The binder covers a largely helical, arginine-rich face of SdhE, an FAD assembly factor from Gammaproteobacteria. This surface also includes a tryptophan, a short loop, and a neighbouring stretch of acidic and nonpolar side chains.

Target sequence: MDPAADLRRLRWRCRRGMRELDQLFERWLAREYPTAGDAERGVFLRLLDCEDDRLWRWFMGYEACPDAELAALIARIRALPA

Starting antibody Fv: VH: QVQLQESGPGLVKPSETLSLTCTVSGGSISESFLEWGWIRQPPGKGLEWIGSIFNFVFTFYNPSLKSRVTISVDTSKNQFSLKMNSMTAADTAVYYCAREELKALGPGSRRKVLHFDYWGQGTLVTVSS VL: QSALTQPPSVSGAPGQRVAISCTGSSADSDDGAPVHWYQQLPRTAPKLLIYGGNIRASGVPDRFSGSQSGTSASLVITGLQPEDEADYFCQSLDLSSGEDVFGTGTKVTVL

Predicted structure:
Amino acid sequence: MDPAADLRRLRWRCRRGMRELDQLFERWLAREYPTAGDAERGVFLRLLDCEDDRLWRWFMGYEACPDAELAALIARIRALPA
Amino acid sequence: QVQLQESGPGLVKPSETLSLTCTVSGGSISESFLEWGWIRQPPGKGLEWIGSIFNFVFTFYNPSLKSRVTISVDTSKNQFSLKMNSMTAADTAVYYCAREELKALGPGSRRKVLHFDYWGQGTLVTVSS
Amino acid sequence: QSALTQPPSVSGAPGQRVAISCTGSSADSDDGAPVHWYQQLPRTAPKLLIYGGNIRASGVPDRFSGSQSGTSASLVITGLQPEDEADYFCQSLDLSSGEDVFGTGTKVTVL
């Protein structure tokens, strides 16, 4: 698997058509992905598989995420400065 | 309006390295959801993608050229550059810089495009003794 | 590197309809790889004409239209005009390889 092809696919998946989600995902991809280990990258892939309405509720704090690994990642992404 | 302009030598000797720079005006090279690319066109022939860069460091290259190509960004000058080693006569072409935009086709839409929305004028590079 | 396949040339008289095919775009992805079209007038840089298979770029006359199904895309020019004489290139992203892939190019000649 070519790492460059993986990254282009990941960036494609990060673009959701919702400005707030798009900026949050791009921020994490730009700042955290380069140094993330395989486990953390795997949690991010699972997060990207979630439905946008659900992601929105979690990131805005309207609903608690029931998956502990996803919830921890959501918190880390939300903590990144704009 | 965003504008791109290539600069660099028009003549390169065989086996030497091509170095081109693209200067971006009317917009920031740091803007999200953009990629910055190089495309070439041998005279009378088609377009060949050379490679693209995003987030200053993440590069994607045409596999047939990958061993000879480096694309880099200088954010302080709002520029990105192409270096291509070991030039031959077959590398004679017009070289274009261009911007790619990763764009969603609506709020919450799964439909996305990645297309070249702005192109430089192109610069002819001739490889000759 | 693979190229998308286009006919080398098509021609038509003013007012006629011409169509340009583009085949070989990726069918391996559920999201599909939309096909984009560029017009390259003589001695100029390419210019975005159609993107996302069927969306006209700003300022492009409605006599240009695009469609896409499966691994094939088509650019249609109706009411052909002398200024439409140009080279036309399709392009898509191959998500499996991460490559931008251009078509082989089609020269449109206005008779």

Every structure and binding outcome described here comes from computational prediction, not measurement. Binder residues are marked HC (heavy chain) or LC (light chain), and unmarked residues belong to the target. Numbering runs sequentially along each chain rather than following an antibody scheme. Each step mutates the template, meaning the best design so far.

## Step 1: HC Ser32→Leu

HC Ser32, in CDR-H1, only grazes Arg11 and Glu26. Say we put leucine there: gain, loss, or no real change in binding?

Prediction: Gain, and this variant becomes the template. The leucine packs against Gln23 and Glu26, while HC Phe33 adds contact with Gln23 and a backbone hydrogen bond to Glu26. The longer side chain probably bridges a gap that serine leaves open.

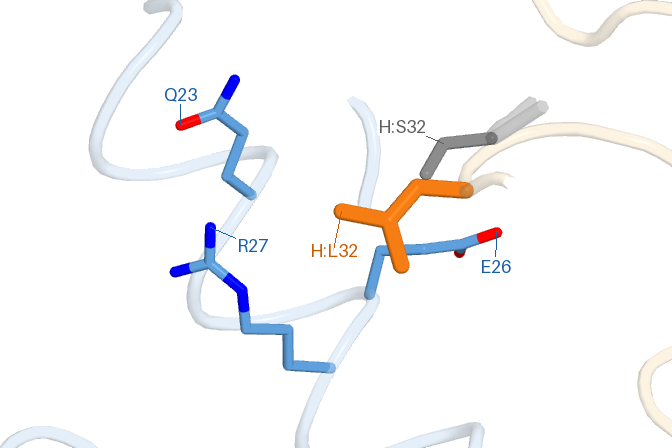
HC Ser32→Leu beside Gln23, Glu26 and Arg27, with the old side chain gray, the new one orange and target residues blue. Only one of the repeated predictions is pictured each time, with dashes for its possible hydrogen bonds; some don't hold up in repeat predictions, and the text doesn't count them.

## Step 2: HC Glu100→Arg

HC Glu100, in CDR-H3, forms a salt bridge with Arg8. Does arginine here reduce affinity?

Prediction: Yes, sharply. The variant cannot be placed reliably on the target, so its contacts are unknown. The likely cause is that attraction to Arg8 turns into repulsion.

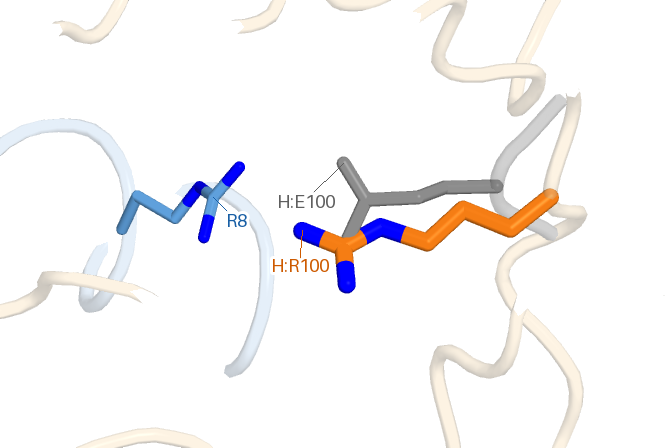
HC Glu100→Arg near Arg8, with the variant laid onto the template's pose.

## Step 3: HC Leu34→Glu

HC Leu34, in CDR-H1, makes a backbone hydrogen bond to Arg11. Gain, loss or no change from glutamate?

Prediction: Essentially no change, so the template stays. The glutamate only brushes Arg11 and forms no salt bridge. Placing opposite charges near each other does not ensure that they pair.

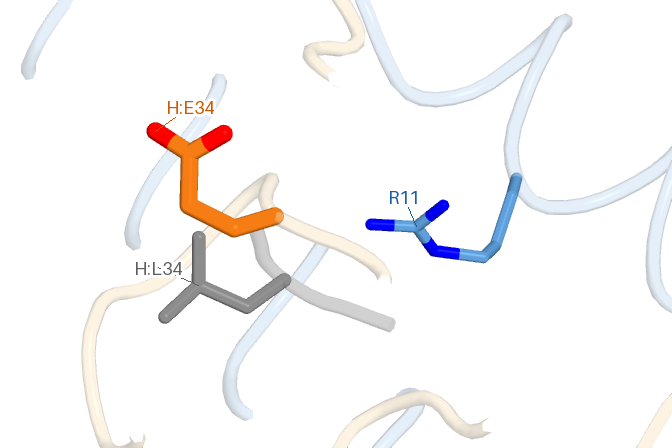
HC Leu34→Glu beside Arg11.

## Step 4: HC Phe54→Asp

HC Phe54, in CDR-H2, rests against Arg11, Glu26, Leu29 and Ala30. Does the aspartate variant gain or lose affinity compared with the template?

Prediction: Neither; affinity is about the same, and phenylalanine stays. Aspartate keeps only the Arg11 packing but adds a salt bridge to that residue, which may offset the lost nonpolar contact.

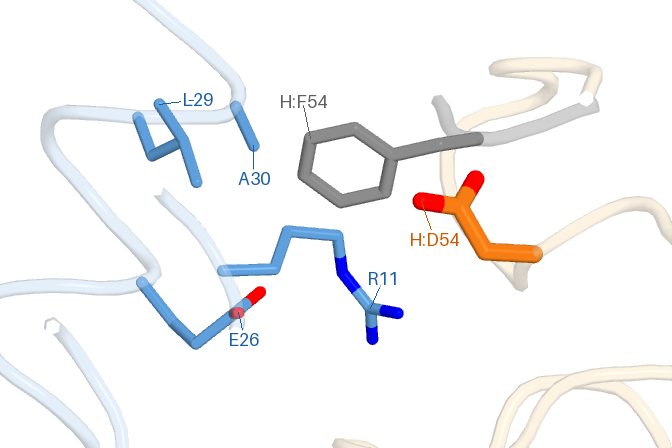
HC Phe54→Asp with Arg11, Glu26, Leu29 and Ala30.

## Step 5: HC Val113→Leu

HC Val113, in CDR-H3, lightly touches Trp12. Say we engineer in leucine: gain, loss, or no real change?

Prediction: A large loss, with no dependable model of the complex. The slight original contact does not explain this. Perhaps the β-branched valine helps shape the loop.

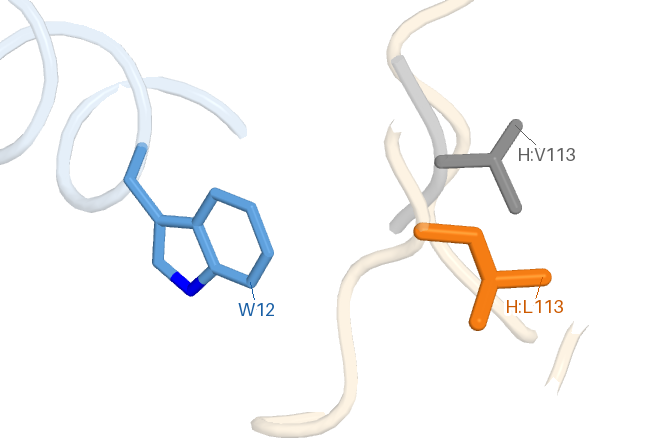
HC Val113→Leu near Trp12.

## Step 6: HC Glu35→Asp

HC Glu35, in CDR-H1, forms salt bridges with Arg8 and Arg11 and also lies against the latter. Does shortening it to aspartate reduce affinity?

Prediction: No, it leaves it about as is, and the template is unchanged. The Arg11 packing goes but the salt bridges survive, suggesting that charge matters more here than length.

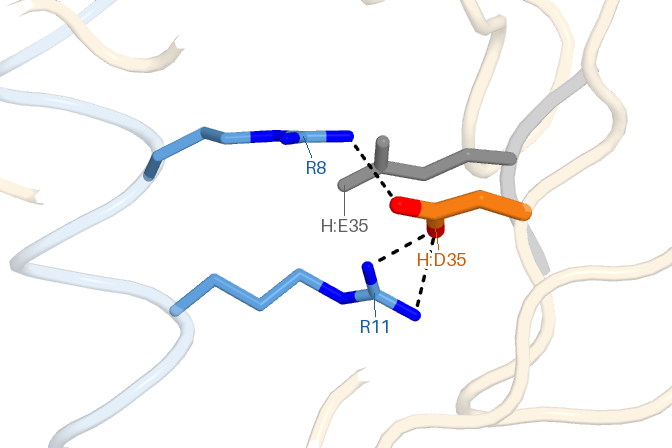
HC Glu35→Asp with Arg8 and Arg11.

## Step 7: HC Leu102→Phe

HC Leu102, in CDR-H3, sits among Arg11, Trp12 and Arg15, with a backbone hydrogen bond to Arg15. Gain, loss or no change from phenylalanine?

Prediction: No real change, so leucine stays. The ring keeps the same contacts, apparently doing a job that leucine already does.

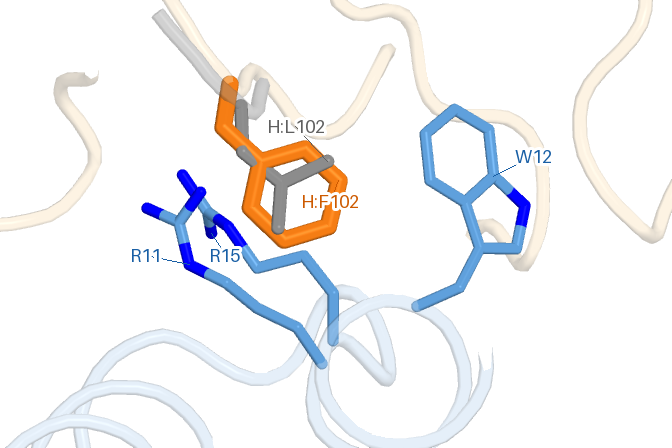
HC Leu102→Phe among Arg11, Trp12 and Arg15.

## Step 8: HC Phe54→Trp

HC Phe54 still contacts Arg11, Glu26, Leu29 and Ala30. Does a tryptophan variant gain or lose affinity?

Prediction: It gains affinity and becomes the template. Tryptophan keeps those contacts, packs against Leu7 and hydrogen-bonds to Glu26. Its broad ring and NH donor probably suit this mix of nonpolar and acidic surface.

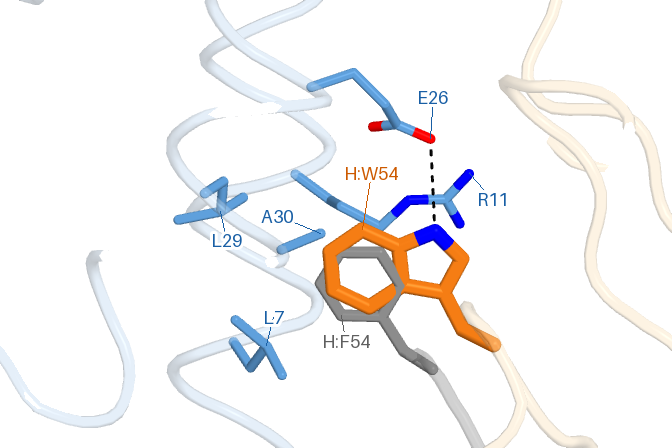
HC Phe54→Trp with Leu7, Arg11, Glu26, Leu29 and Ala30.

## Step 9: LC Leu95→Tyr

LC Leu95, in CDR-L3, lies against Arg9 and Trp12 and makes a backbone hydrogen bond to Arg9. Say we swap in tyrosine: gain, loss, or no real change?

Prediction: A large loss. The hydrogen bond and Trp12 contact remain, but the Arg9 packing disappears, as does a salt bridge from HC Arg110 to Asp52. The rigid ring may fit less well, though these changes do not clearly explain so steep a drop.

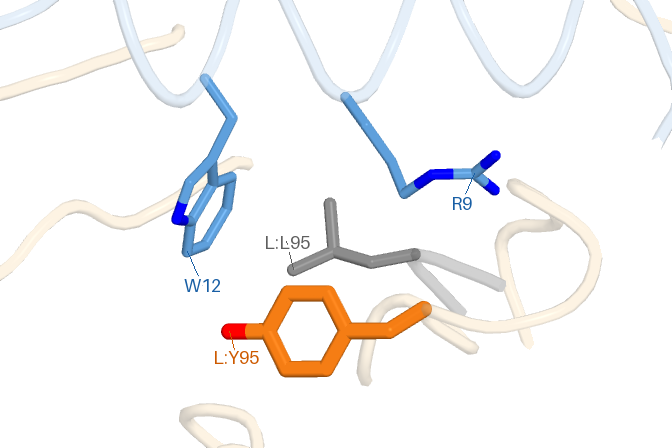
LC Leu95→Tyr beside Arg9 and Trp12.

## Step 10: HC Gly106→Gln

HC Gly106, in CDR-H3, scarcely reaches Gly17. Does glutamine reduce affinity?

Prediction: No, it stays about level, and the template stands. Glutamine makes the same marginal contact, so the added side chain seems to find no partner.

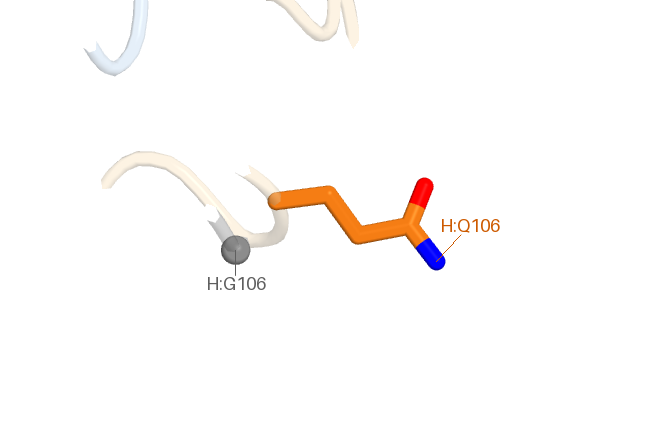
HC Gly106→Gln, with no target residue close enough to draw.

## Step 11: HC Thr59→Ser

HC Thr59, in CDR-H2, has only a glancing contact with Ala4. Gain, loss or no change from serine?

Prediction: No appreciable change, and threonine stays. Serine is equally peripheral, so the missing methyl group probably contributes little.

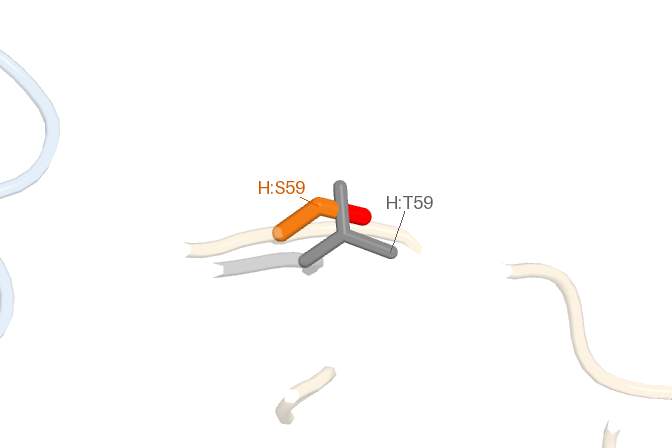
HC Thr59→Ser, with no target residue in drawing range.

## Step 12: HC Leu34→Asp

In the current template, HC Leu34 just skims Arg11. Does the aspartate variant gain or lose affinity?

Prediction: Neither, so it is not kept. Like glutamate earlier, aspartate fails to pair with Arg11. Hydrogen bonds from HC Phe33 and HC Trp54 to Glu26 drop out at no evident cost.

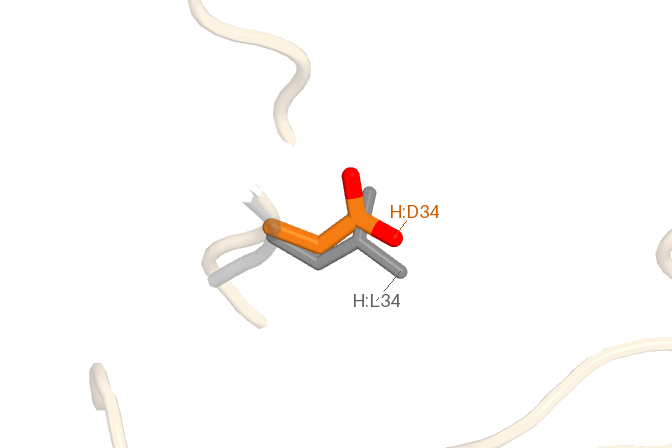
HC Leu34→Asp, with no target residue near enough to show.

## Step 13: LC Leu93→Phe

LC Leu93, in CDR-L3, packs against Arg8 and Trp12. Say we introduce phenylalanine: gain, loss, or no real change?

Prediction: Gain, and the mutation joins the template. Its partners are unchanged, while HC Phe58 picks up contact with Ala30. A flat ring plausibly fits better against the planar groups of arginine and tryptophan.

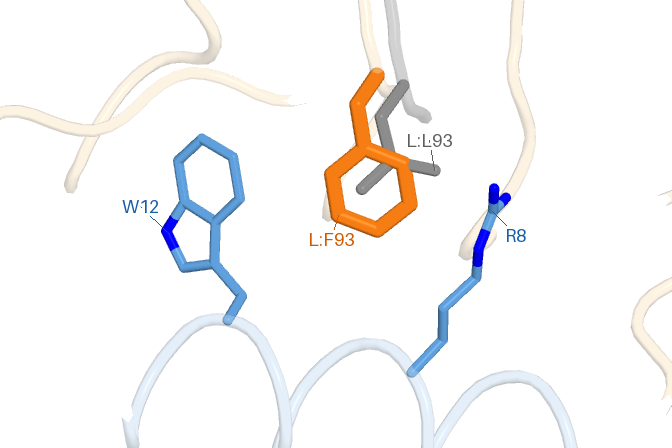
LC Leu93→Phe beside Arg8 and Trp12.

## Step 14: HC Leu114→Gln

HC Leu114, in CDR-H3, leans on Trp12. Does glutamine reduce affinity?

Prediction: No, it is roughly conserved, and leucine stays. Glutamine only grazes Arg8, Arg11 and Trp12, which suggests that close Trp12 packing from this position is dispensable.

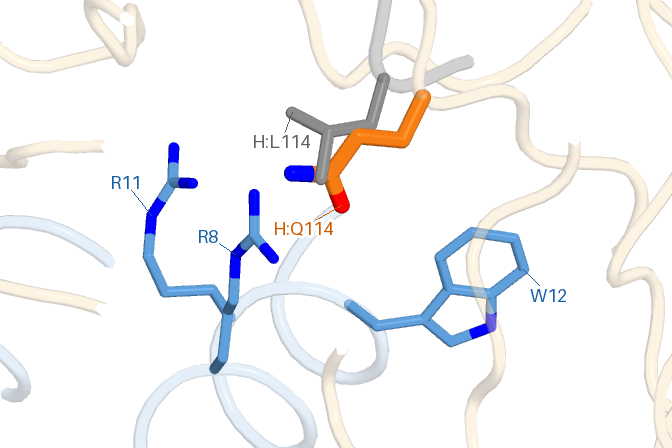
HC Leu114→Gln near Arg8, Arg11 and Trp12.

## Step 15: HC Pro107→Val

HC Pro107, in CDR-H3, makes faint contact with Gly17. Gain, loss or no change from valine?

Prediction: No real change, and the template stays. Valine touches Gly17 just as faintly, and the loop appears not to need proline's rigidity.

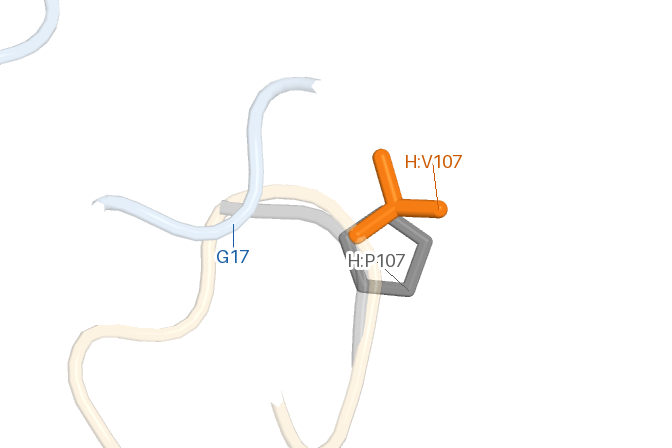
HC Pro107→Val near Gly17.

## Step 16: LC Phe93→Trp

LC Phe93 rests on Arg8 and Trp12. Does the tryptophan variant gain or lose affinity compared with the template?

Prediction: It loses affinity, although tryptophan keeps both partners and also reaches Arg9. The site may have a preferred size, which phenylalanine matches better than leucine and tryptophan exceeds.

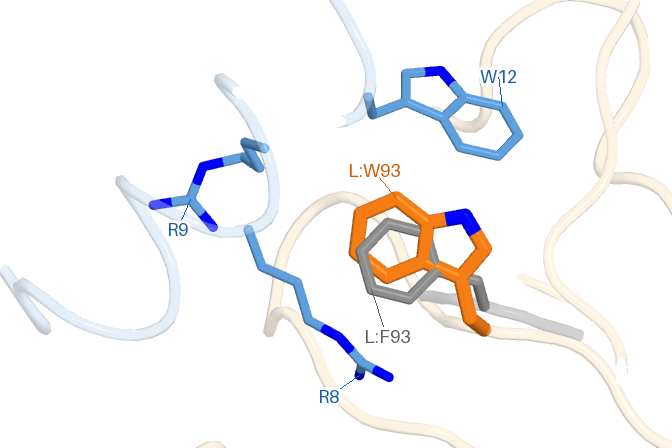
LC Phe93→Trp with Arg8, Arg9 and Trp12.

## Step 17: HC Trp54→Asp

HC Trp54 spans Leu7, Arg11, Glu26, Leu29 and Ala30 and hydrogen-bonds to Glu26. Say we replace it with aspartate: gain, loss, or no real change?

Prediction: A large loss. As in step 4, aspartate packs against Arg11 and forms a salt bridge with it. That trade seems able to match phenylalanine but not the broader fit of tryptophan, so a mutation's effect depends on what it replaces.

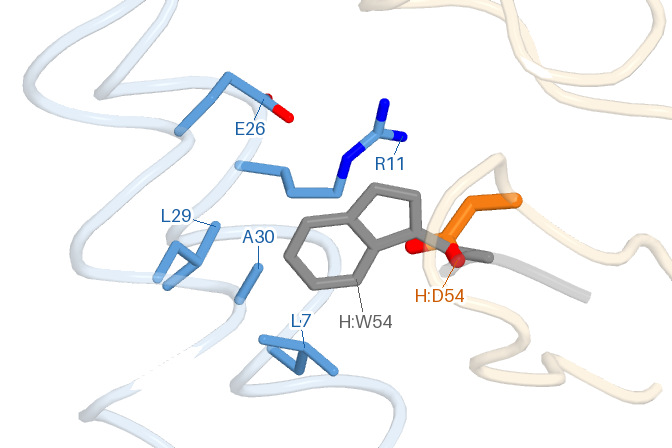
HC Trp54→Asp with Leu7, Arg11, Glu26, Leu29 and Ala30.

## Step 18: HC Leu114→Gly

HC Leu114 still contacts Trp12. Does glycine reduce affinity?

Prediction: Yes, greatly. Glycine hardly reaches Trp12, and the backbone hydrogen bond between HC Gly108 and Gly17 is lost. Because glutamine gives up the Trp12 packing without penalty, the likelier cause is a cavity or a looser CDR-H3.

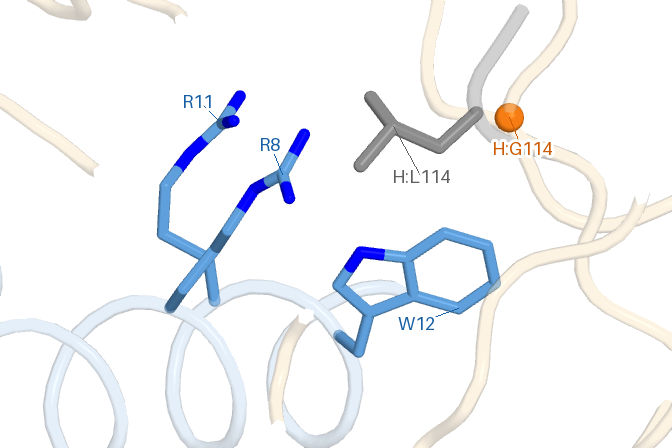
HC Leu114→Gly near Arg8, Arg11 and Trp12.

## The resulting design

The best design carries HC Ser32→Leu / HC Phe54→Trp / LC Leu93→Phe. It is predicted to bind far better than the start, and its interface is modelled with confidence.

Final sequence: VH: QVQLQESGPGLVKPSETLSLTCTVSGGSISELFLEWGWIRQPPGKGLEWIGSIWNFVFTFYNPSLKSRVTISVDTSKNQFSLKMNSMTAADTAVYYCAREELKALGPGSRRKVLHFDYWGQGTLVTVSS VL: QSALTQPPSVSGAPGQRVAISCTGSSADSDDGAPVHWYQQLPRTAPKLLIYGGNIRASGVPDRFSGSQSGTSASLVITGLQPEDEADYFCQSFDLSSGEDVFGTGTKVTVL

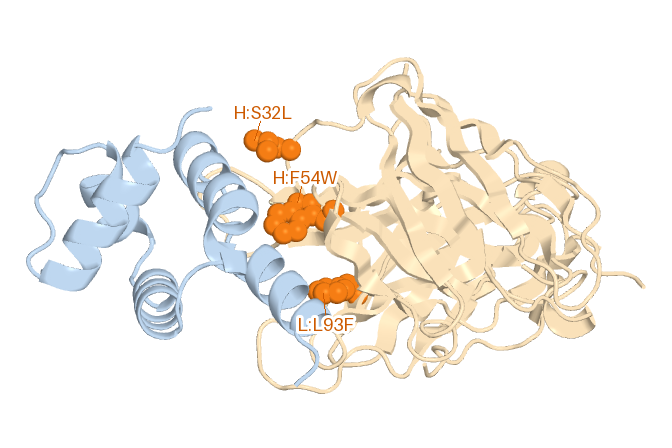
The whole final complex, with the target pale blue, the binder pale orange and the mutated side chains as orange spheres.

## What this target wants

The predictions favor acidic side chains that actually reach the target's arginines. HC Glu35, HC Glu100 and LC Asp100 pair with Arg8, and HC Glu35, where aspartate also serves, pairs with Arg11 too.

Around Trp12, they favor nonpolar groups of suitable size: phenylalanine at LC 93, leucine at LC 95, and either at HC 102. Toward Gln23, Glu26 and Ala30, they favor leucine at HC 32 and tryptophan at HC 54. HC Phe33, HC Phe58, HC Phe60 and HC Lys112 also line the modelled interface, but no step tests them.

The predictions argue against arginine at HC 100, tryptophan at LC 93, tyrosine at LC 95, leucine at HC 113, glycine at HC 114, and trading HC Trp54 for aspartate. The mutations tried at the lightly engaged HC 34, 59, 106 and 107 make little predicted difference.